Designing a nanobody against a DUF7683 domain-containing protein from Pseudomonadaceae

Target, DUF7683 domain-containing protein: MNYVIEAFDKNTEALVFEIAIPDGNFESLKAIMGWSSIEESYYGYDLDRPKLSKLEALLGRDIFDPRYDFQLGCYD

Starting nanobody: QVQLVESGGGLVQAEGSLRLSCLVSGDIPGLHNIGWYRQAPGKQREFVARIGYGDRIKYADSVRGRFTISKDNSKKTLYLQMGSLQPEDTAVYYCRLHYMGYYWGQGTQVTVSS

Predicted starting complex, target first:
């Protein structure tokens, strides 16, 4: 499974950019998202500020921008 | 295979109402992160409303107070009750689901005449 942070315009939800989460980070994602099982990861999730901050720490980069809503998406 | 089929669109006068349905077929555990988007001629597709995981609901500012999103999990159906319709609401309305990727319906036309 491939996990991606997606940034959407707050009004149109047009995709503006995305950031792939590198392989090998599932256990970190599970902890950040509070998932009980991998099956919960198959949906898309809105990312609130605390979750996005934890993902920034995981990836070692700043991501937040008030122009956008962020989601964590799952793709096979 | 997951498929989404919208229905309920049509021609309506300003200030009128319509109810859209999106039937989800295929093997999915539930209706999470499912919503409505719309595209007017010559414009980009835009968000209308979404039911996220945990039944969290979000509306675009332009429809808040006029539209109501809901679902019936047993019927695998998403609804959009649209009230106080204006000509600016004229668009093709699409249902979208996220479950290991995005699934889109073919769309249903809503036309609001003045």
């Amino acid at each position: 499974m491939n996990y991606v942070i997606e940034a959407f315009d707050k009004n149109t939800e047009a995709l503006v950019f995305e950031i792939a989460i590198p392989d090998g980070n599932f256990e970190s994602l599970k902890a950040i998202m509070g998932w009980s099982s991998i099956e919960e990861s198959y949906y898309g999730y809105d990312l609130d500020r605390p979750k996005l901050s934890k993902l920034e720490a995981l990836l070692g980069r700043d991501i937040f921008d008030p122009r956008y809503d962020f989601q964590l998406g799952c793709y096979d | 295979q997951v498929q989404l089929v919208e229905s309920g669109g049509g021609l309506v006068q300003a200030e009128g109402s319509l109810r859209l349905s999106c039937l989800v077929s295929g093997d999915i555990p539930g209706l999470h992160n499912i919503g409505w988007y719309r595209q007017a001629p010559g414009k980009q597709r835009e968000f209308v409303a979404r039911i996220g995981y945990g039944d969290r609901i979000k509306y675009a500012d332009s429809v808040r107070g006029r539209f109501t999103i809901s679902k019936d999990n047993s019927k695998k159906t998403l609804y959009l009750q649209m009230g106080s319709l204006q000509p600016e609401d004229t668009a093709v309305y699409y249902c979208r689901l996220h479950y290991m990727g995005y699934y889109w319906g073919q769309g249903t036309q809503v036309t609001v005449s003045s």

Both the structures and the outcomes below are computed predictions, and no assay has tested any of them. Residues are numbered sequentially along each chain.

The first candidate carried the mutation G30D in CDR1 of the nanobody. G30 had no side chain to offer and made only slight contact with the target's Y43. The mutation introduced a longer, negatively charged residue at the same point in the loop. The candidate was expected to be a stronger binder than the starting design, so D30 was carried forward. In the model, the backbone of D30, not its side chain, made a hydrogen bond to Y43. Elsewhere, the binder's N33 gained a hydrogen bond to the target's Q71, while the binder's Y53 lost its packing against Y43. The gain may come from these new polar contacts, but nothing in the model shows the acidic group itself touching the target.

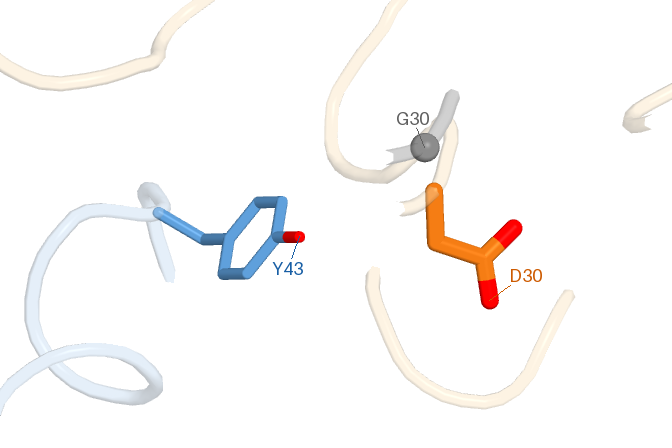
The G30D mutation in close-up, with the old side chain in gray, the new one in orange and the target's Y43 in blue. Dashes in these pictures mark polar contacts in a single prediction; only those that persist from model to model count as bonds in the text.

The next candidate changed CDR3, with the mutation M100R. M100 packed against the target's M1 and Y42, and its backbone shared a hydrogen bond with the backbone of Y42. Arginine is also long, but it carries a positive charge where methionine is nonpolar. The predicted affinity was about level with the running best, which therefore kept M100. R100 held on to the packing and the backbone pairing, and added a salt bridge with the target's D76. Against that, the D30 backbone hydrogen bond to Y43 disappeared. One plausible reading is that the new charge pairing and the lost contact offset each other.

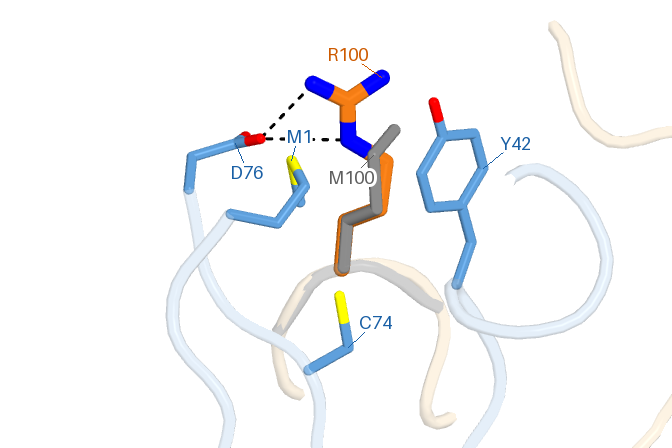
The M100R mutation in close-up, with the target's M1, Y42, C74 and D76.

The mutation H98G was tried next, also in CDR3. H98 sat among several target residues: it packed against Y43, G44, G73 and Y75, and its side chain hydrogen-bonded to the backbone of C74. Glycine removes that side chain altogether. This candidate was expected to be a far weaker binder, and H98 stayed. The model could not place the altered complex with confidence, so the contacts of G98 cannot be read. The likely cause is the loss of everything the histidine side chain had supplied, both packing and hydrogen bond.

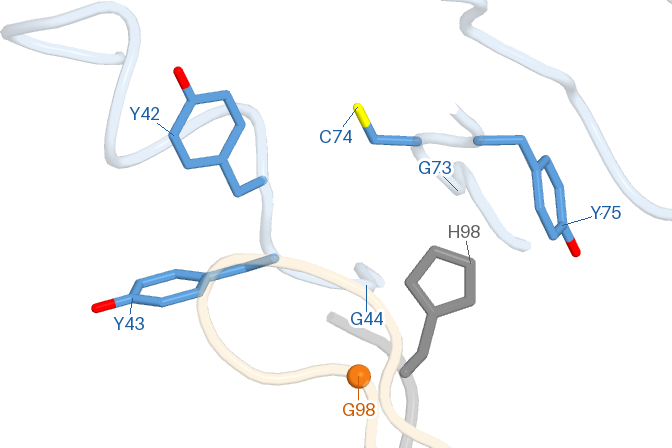
The H98G mutation in close-up, with the target's Y42, Y43, G44, G73, C74 and Y75.

In CDR2, the mutation G52E came next. G52 lay near the target's D46 but made little contact with it. Glutamate brings a longer side chain and a negative charge to that spot. The prediction was for a weaker binder than the running best, and G52 was retained. E52 did pack against D46, but this set two negative charges close together, and their repulsion probably accounts for the drop. The binder's Y102 gained a hydrogen bond to the target's Q71, while N33 lost its own bond to that residue.

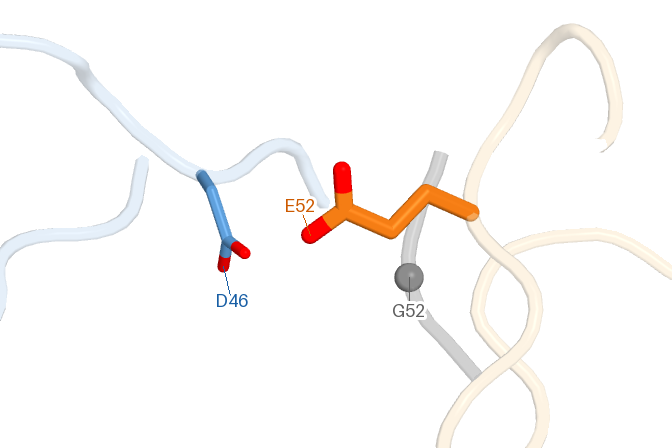
The G52E mutation in close-up, with the target's D46.

Attention moved to position 32 in CDR1 with the mutation H32Y. H32 packed against the target's Y43. Tyrosine keeps an aromatic ring there, but a larger one with a hydroxyl group. Little changed: the candidate was expected to bind about as well as the running best, which went on with H32. Y32 packed against the same Y43, with no other change in contacts. One aromatic residue appears to have stood in for the other.

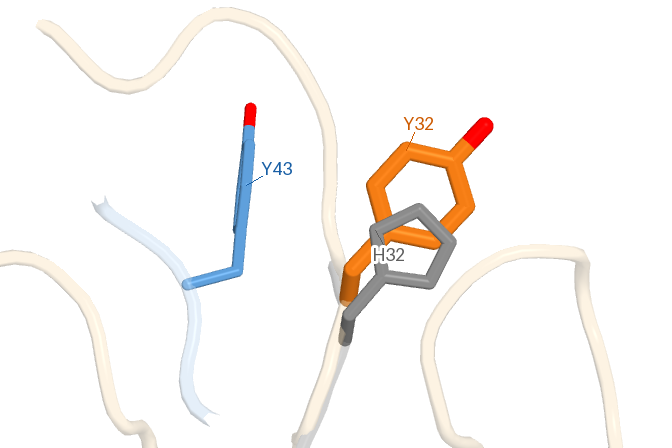
The H32Y mutation in close-up, with the target's Y43.

Position 100 in CDR3 was revisited with the mutation M100W. The methionine still packed against the target's M1 and Y42 and paired through its backbone with Y42. Tryptophan puts a much bulkier aromatic side chain in the same place. Predicted binding fell far below that of the running best, so M100 was kept. On paper W100 touched more of the target, adding packing against Y75 and D76 and a hydrogen bond to D76 while keeping the old contacts. The only contact lost was the one between N33 and Q71. The contact list does not explain so large a fall; the extra bulk may carry a cost that it does not show.

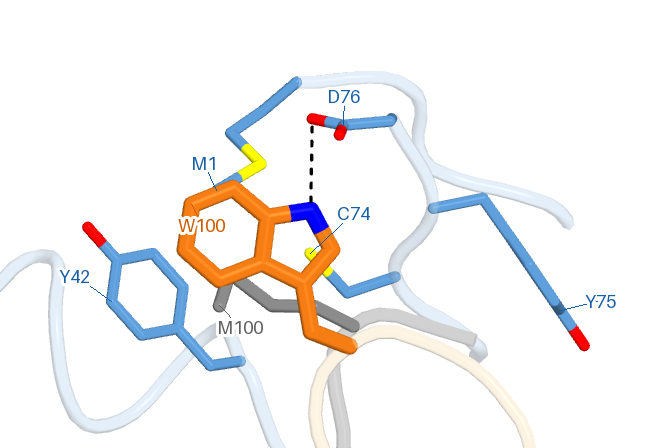
The M100W mutation in close-up, with the target's M1, Y42, C74, Y75 and D76.

The following candidate carried Y102H, near the end of CDR3. Y102 hydrogen-bonded to the target's E6 and packed against Y75. Histidine is also aromatic, but its ring is smaller and more polar. This was expected to be a far weaker binder, and Y102 remained in place. H102 still packed against Y75 and formed a hydrogen bond to it, but the bond to E6 was gone, as was the one between N33 and Q71. The smaller, more polar ring probably filled this spot less well.

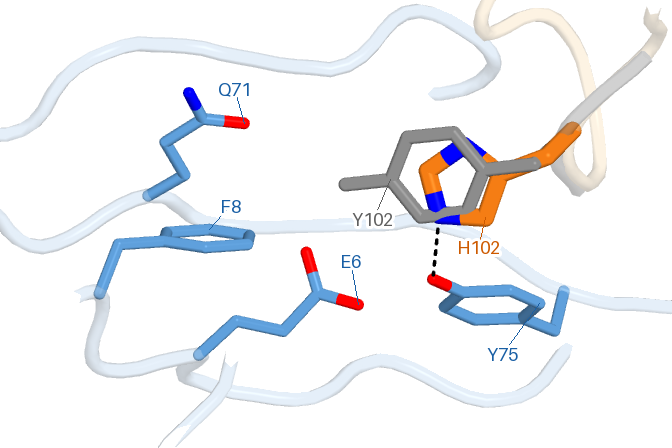
The Y102H mutation in close-up, with the target's E6, F8, Q71 and Y75.

K58E reversed a charge in CDR2. In the running best, K58 formed salt bridges with two acidic target residues, E13 and D69. Glutamate has the opposite charge, so it cannot form those pairs. The candidate was predicted to bind far more weakly, and K58 was kept. E58 held no steady contact with the target, and N33 again lost its hydrogen bond to Q71. Repulsion between the new negative charge and the acidic residues nearby is the probable reason.

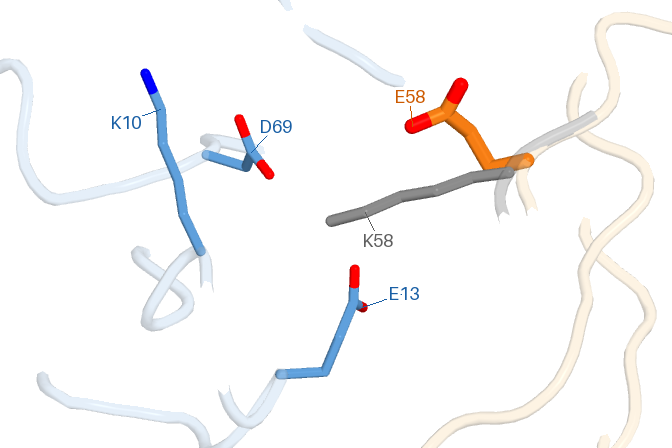
The K58E mutation in close-up, with the target's K10, E13 and D69.

At position 32, the mutation H32N replaced the histidine that packed against the target's Y43. Asparagine is smaller and polar, and it has no ring. It was expected to be a weaker binder than the running best, so H32 stayed. N32 still packed against Y43, and no contact was listed as lost. The likeliest reason is that a small polar side chain makes a poorer partner for an aromatic residue than a ring does.

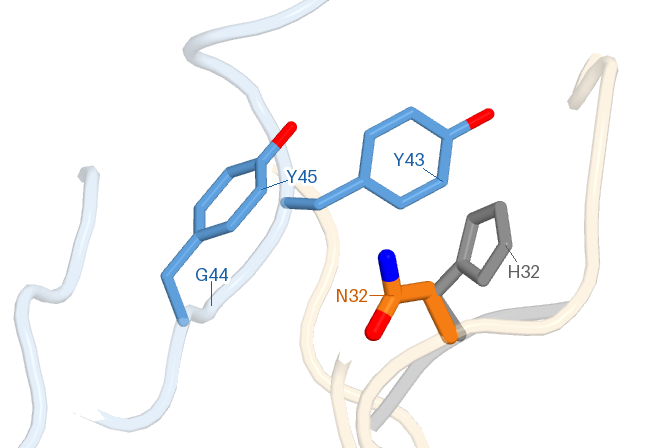
The H32N mutation in close-up, with the target's Y43, G44 and Y45.

The mutation H32Q tested a longer relative of asparagine at the same place, again in exchange for the histidine resting on Y43. Glutamine has more reach but the same polar amide end. Here too the predicted binder was weaker, and H32 was carried on. Q32 packed against Y43 as the histidine had. The added length evidently did not make up for the missing ring, which fits the result with asparagine.

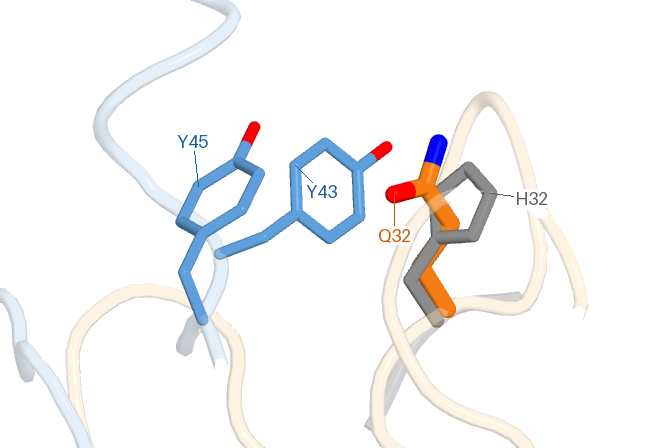
The H32Q mutation in close-up, with the target's Y43 and Y45.

H98E returned to the CDR3 histidine that packed against the target's Y43, G44, G73 and Y75 and hydrogen-bonded to the backbone of C74. Glutamate has a side chain of useful length, but it is negatively charged and has no ring. The computed outcome was a far weaker binder, leaving H98 in the running best. As with glycine, the complex could not be modelled with confidence, so there are no contacts to interpret. A flexible acidic chain probably cannot replace the histidine's combination of ring packing and hydrogen bonding.

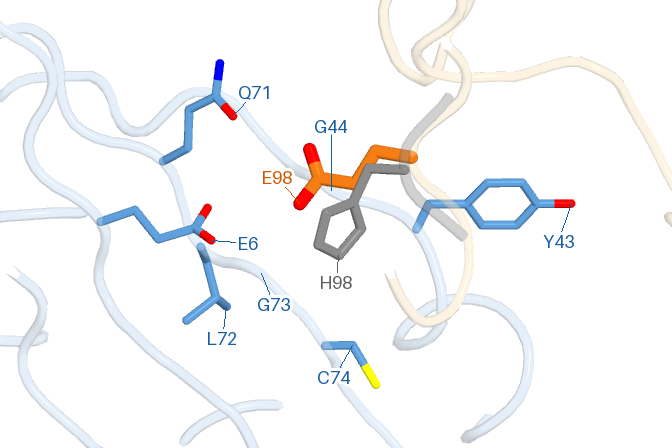
The H98E mutation in close-up, with the target's E6, Y43, G44, Q71, L72, G73 and C74.

Another candidate carried H32F, once more replacing the CDR1 histidine that packed against Y43. Phenylalanine keeps a ring but has no polar group on it. The candidate was expected to be a far stronger binder than the running best, and F32 was carried forward in place of H32. F32 packed against the target's Y45 as well as Y43, and the binder's K58 gained packing against E13. A purely nonpolar ring probably suits these two tyrosines better than histidine, or than tyrosine with its hydroxyl.

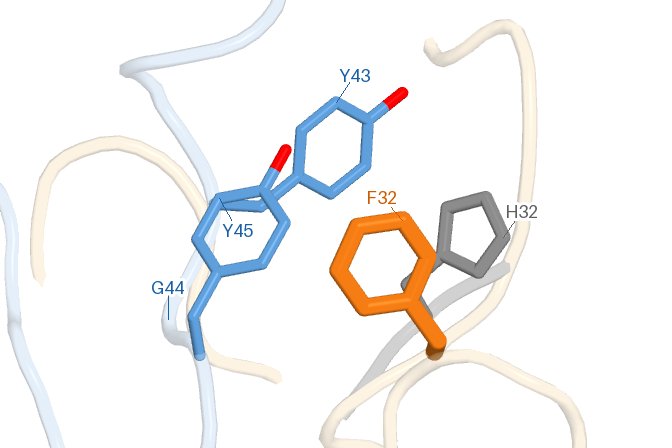
The H32F mutation in close-up, with the target's Y43, G44 and Y45.

With F32 in place, the mutation K58L was tried in CDR2. K58 now made salt bridges with E13 and D69, packed against E13, and hydrogen-bonded through its side chain to the backbone of the target's K10. Leucine is nonpolar and uncharged. This candidate was predicted to be a far weaker binder, so K58 stayed. L58 kept no steady contact with the target, although N33 gained a hydrogen bond to the backbone of G44. A side chain without charge cannot answer the two acidic residues, which is the likely reason for the loss.

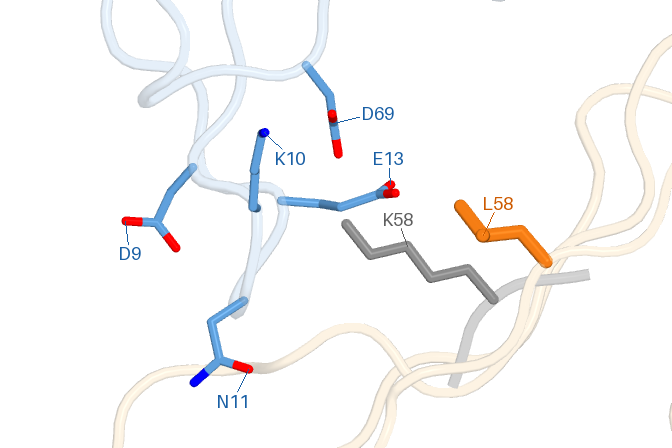
The K58L mutation in close-up, with the target's D9, K10, N11, E13 and D69.

Y102F removed only the hydroxyl group from the CDR3 tyrosine, which had hydrogen-bonded to E6 and packed against Y75. The ring itself remained. Predicted binding was about equal to that of the running best, and Y102 was kept. The contacts had shifted nonetheless: F102 packed against the target's F8 instead. H98 lost its packing on Y43 and G73 and its bond to the C74 backbone, but gained a hydrogen bond to E6. N33 gained a bond to the backbone of G44, and the binder's Y37 gained one to E13. The nonpolar ring seems to have found a suitable neighbor in F8, and the gains and losses around it may have balanced.

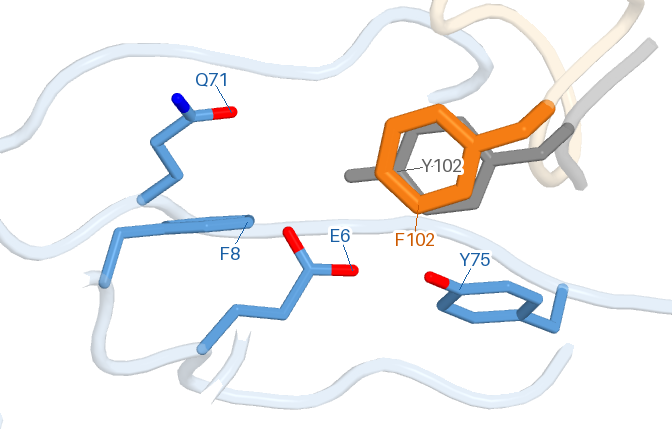
The Y102F mutation in close-up, with the target's E6, F8, Q71 and Y75.

Next to it in CDR3, the mutation G101D altered a residue whose contact was made by its backbone, through a hydrogen bond shared with the backbone of C74. Aspartate adds a charged side chain to a position that had none. The result was a weaker predicted binder, and G101 was retained. D101 made only slight contact with C74 and Y75, and the backbone pairing with C74 was lost. H98 also lost its packing on G73, while M100 gained a backbone pairing with D76. The added side chain probably disturbed the close backbone approach that glycine had allowed.

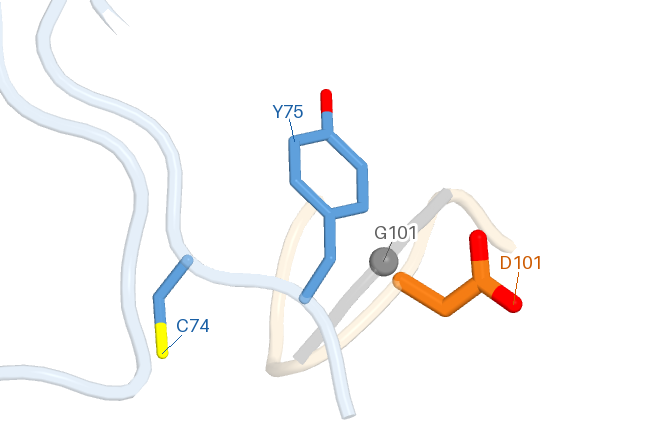
The G101D mutation in close-up, with the target's C74 and Y75.

Y102S took away the whole ring at position 102, and with it the means by which Y102 had bonded to E6 and packed against Y75. Serine keeps a hydroxyl group, but on a very short side chain. It was expected to be a far weaker binder than the running best, which kept Y102. S102 made only slight contact with Y75. K58 lost its packing on E13 and its bond to the K10 backbone, while N33 gained a bond to the backbone of G44. Beside the phenylalanine result, this suggests that the ring matters more here than the hydroxyl.

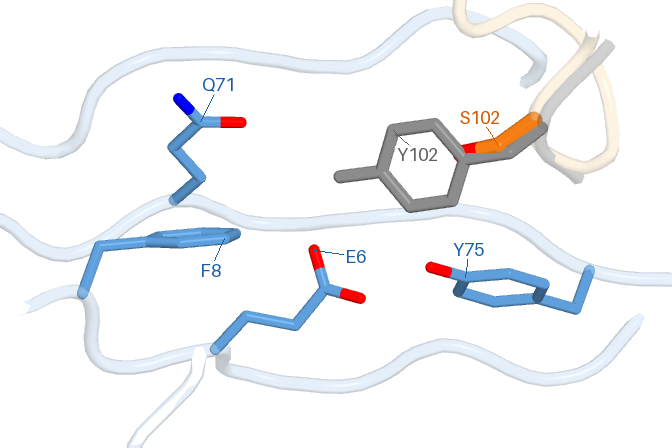
The Y102S mutation in close-up, with the target's E6, F8, Q71 and Y75.

The mutation H98L put a nonpolar side chain in place of the histidine that packed against Y43, G44, G73 and Y75 and bonded to the C74 backbone. Leucine has some bulk, but no ring and no group able to hydrogen-bond. The model again pointed to a far weaker binder, and H98 was kept. L98 packed against G44 and Y75 and paired through its backbone with G44, but the contacts with Y43, G73 and C74 were gone. F32 also lost its packing on Y45. Nonpolar bulk alone probably could not replace a side chain that both packs and hydrogen-bonds.

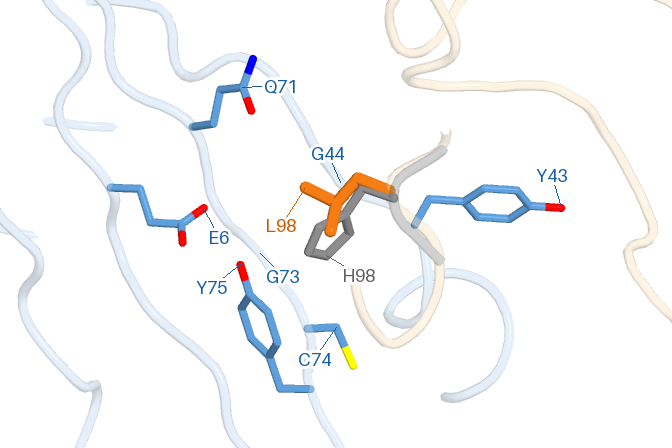
The H98L mutation in close-up, with the target's E6, Y43, G44, Q71, G73, C74 and Y75.

The overall best was the design carrying G30D and H32F together, expected to be a far stronger binder than the starting nanobody.

Final nanobody: QVQLVESGGGLVQAEGSLRLSCLVSGDIPDLFNIGWYRQAPGKQREFVARIGYGDRIKYADSVRGRFTISKDNSKKTLYLQMGSLQPEDTAVYYCRLHYMGYYWGQGTQVTVSS

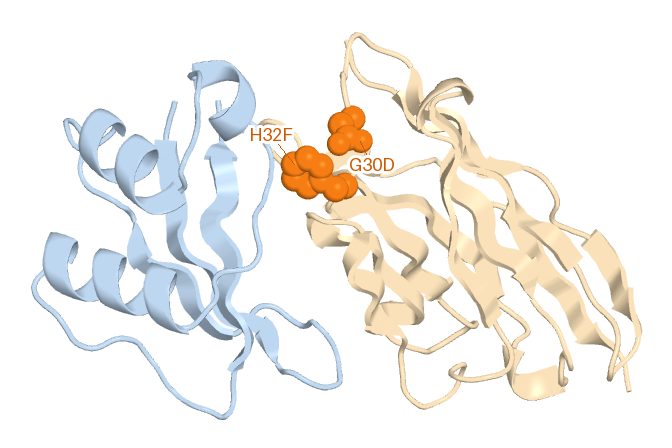
The whole final complex, with the target in pale blue, the binder in pale orange and the side chains that differ from the start as orange spheres.

For this target, the predictions favor a nonpolar aromatic residue at position 32, facing Y43 and Y45. Phenylalanine was clearly preferred there, histidine and tyrosine came out about level, and the polar amides were worse. At position 98 they favor histidine, which packs among Y43, G44, G73 and Y75 while bonding to the backbone of C74; glycine, glutamate and leucine all fell far short. Position 102 calls for a large aromatic ring near Y75 and F8. Tyrosine and phenylalanine were about equal, whereas histidine and serine were much worse.

Position 58 needs a positive charge to meet E13 and D69, since neither a negative nor a nonpolar side chain held its place. R50, which pairs with D46 and E13 in the final model, fits the same pattern, though it was never varied. At position 100, methionine and arginine served about equally well and tryptophan did not, so length seems to be tolerated better than bulk. Aspartate at position 30 helped, apparently through its backbone contact, though the reason is less certain.

What the predictions advise against is negative charge near the target's acidic residues, as at positions 52 and 58, and a charged side chain at G101, where the backbone lies against C74. They also caution against counting contacts alone, because the tryptophan at position 100 gained several and was still predicted to bind far more weakly.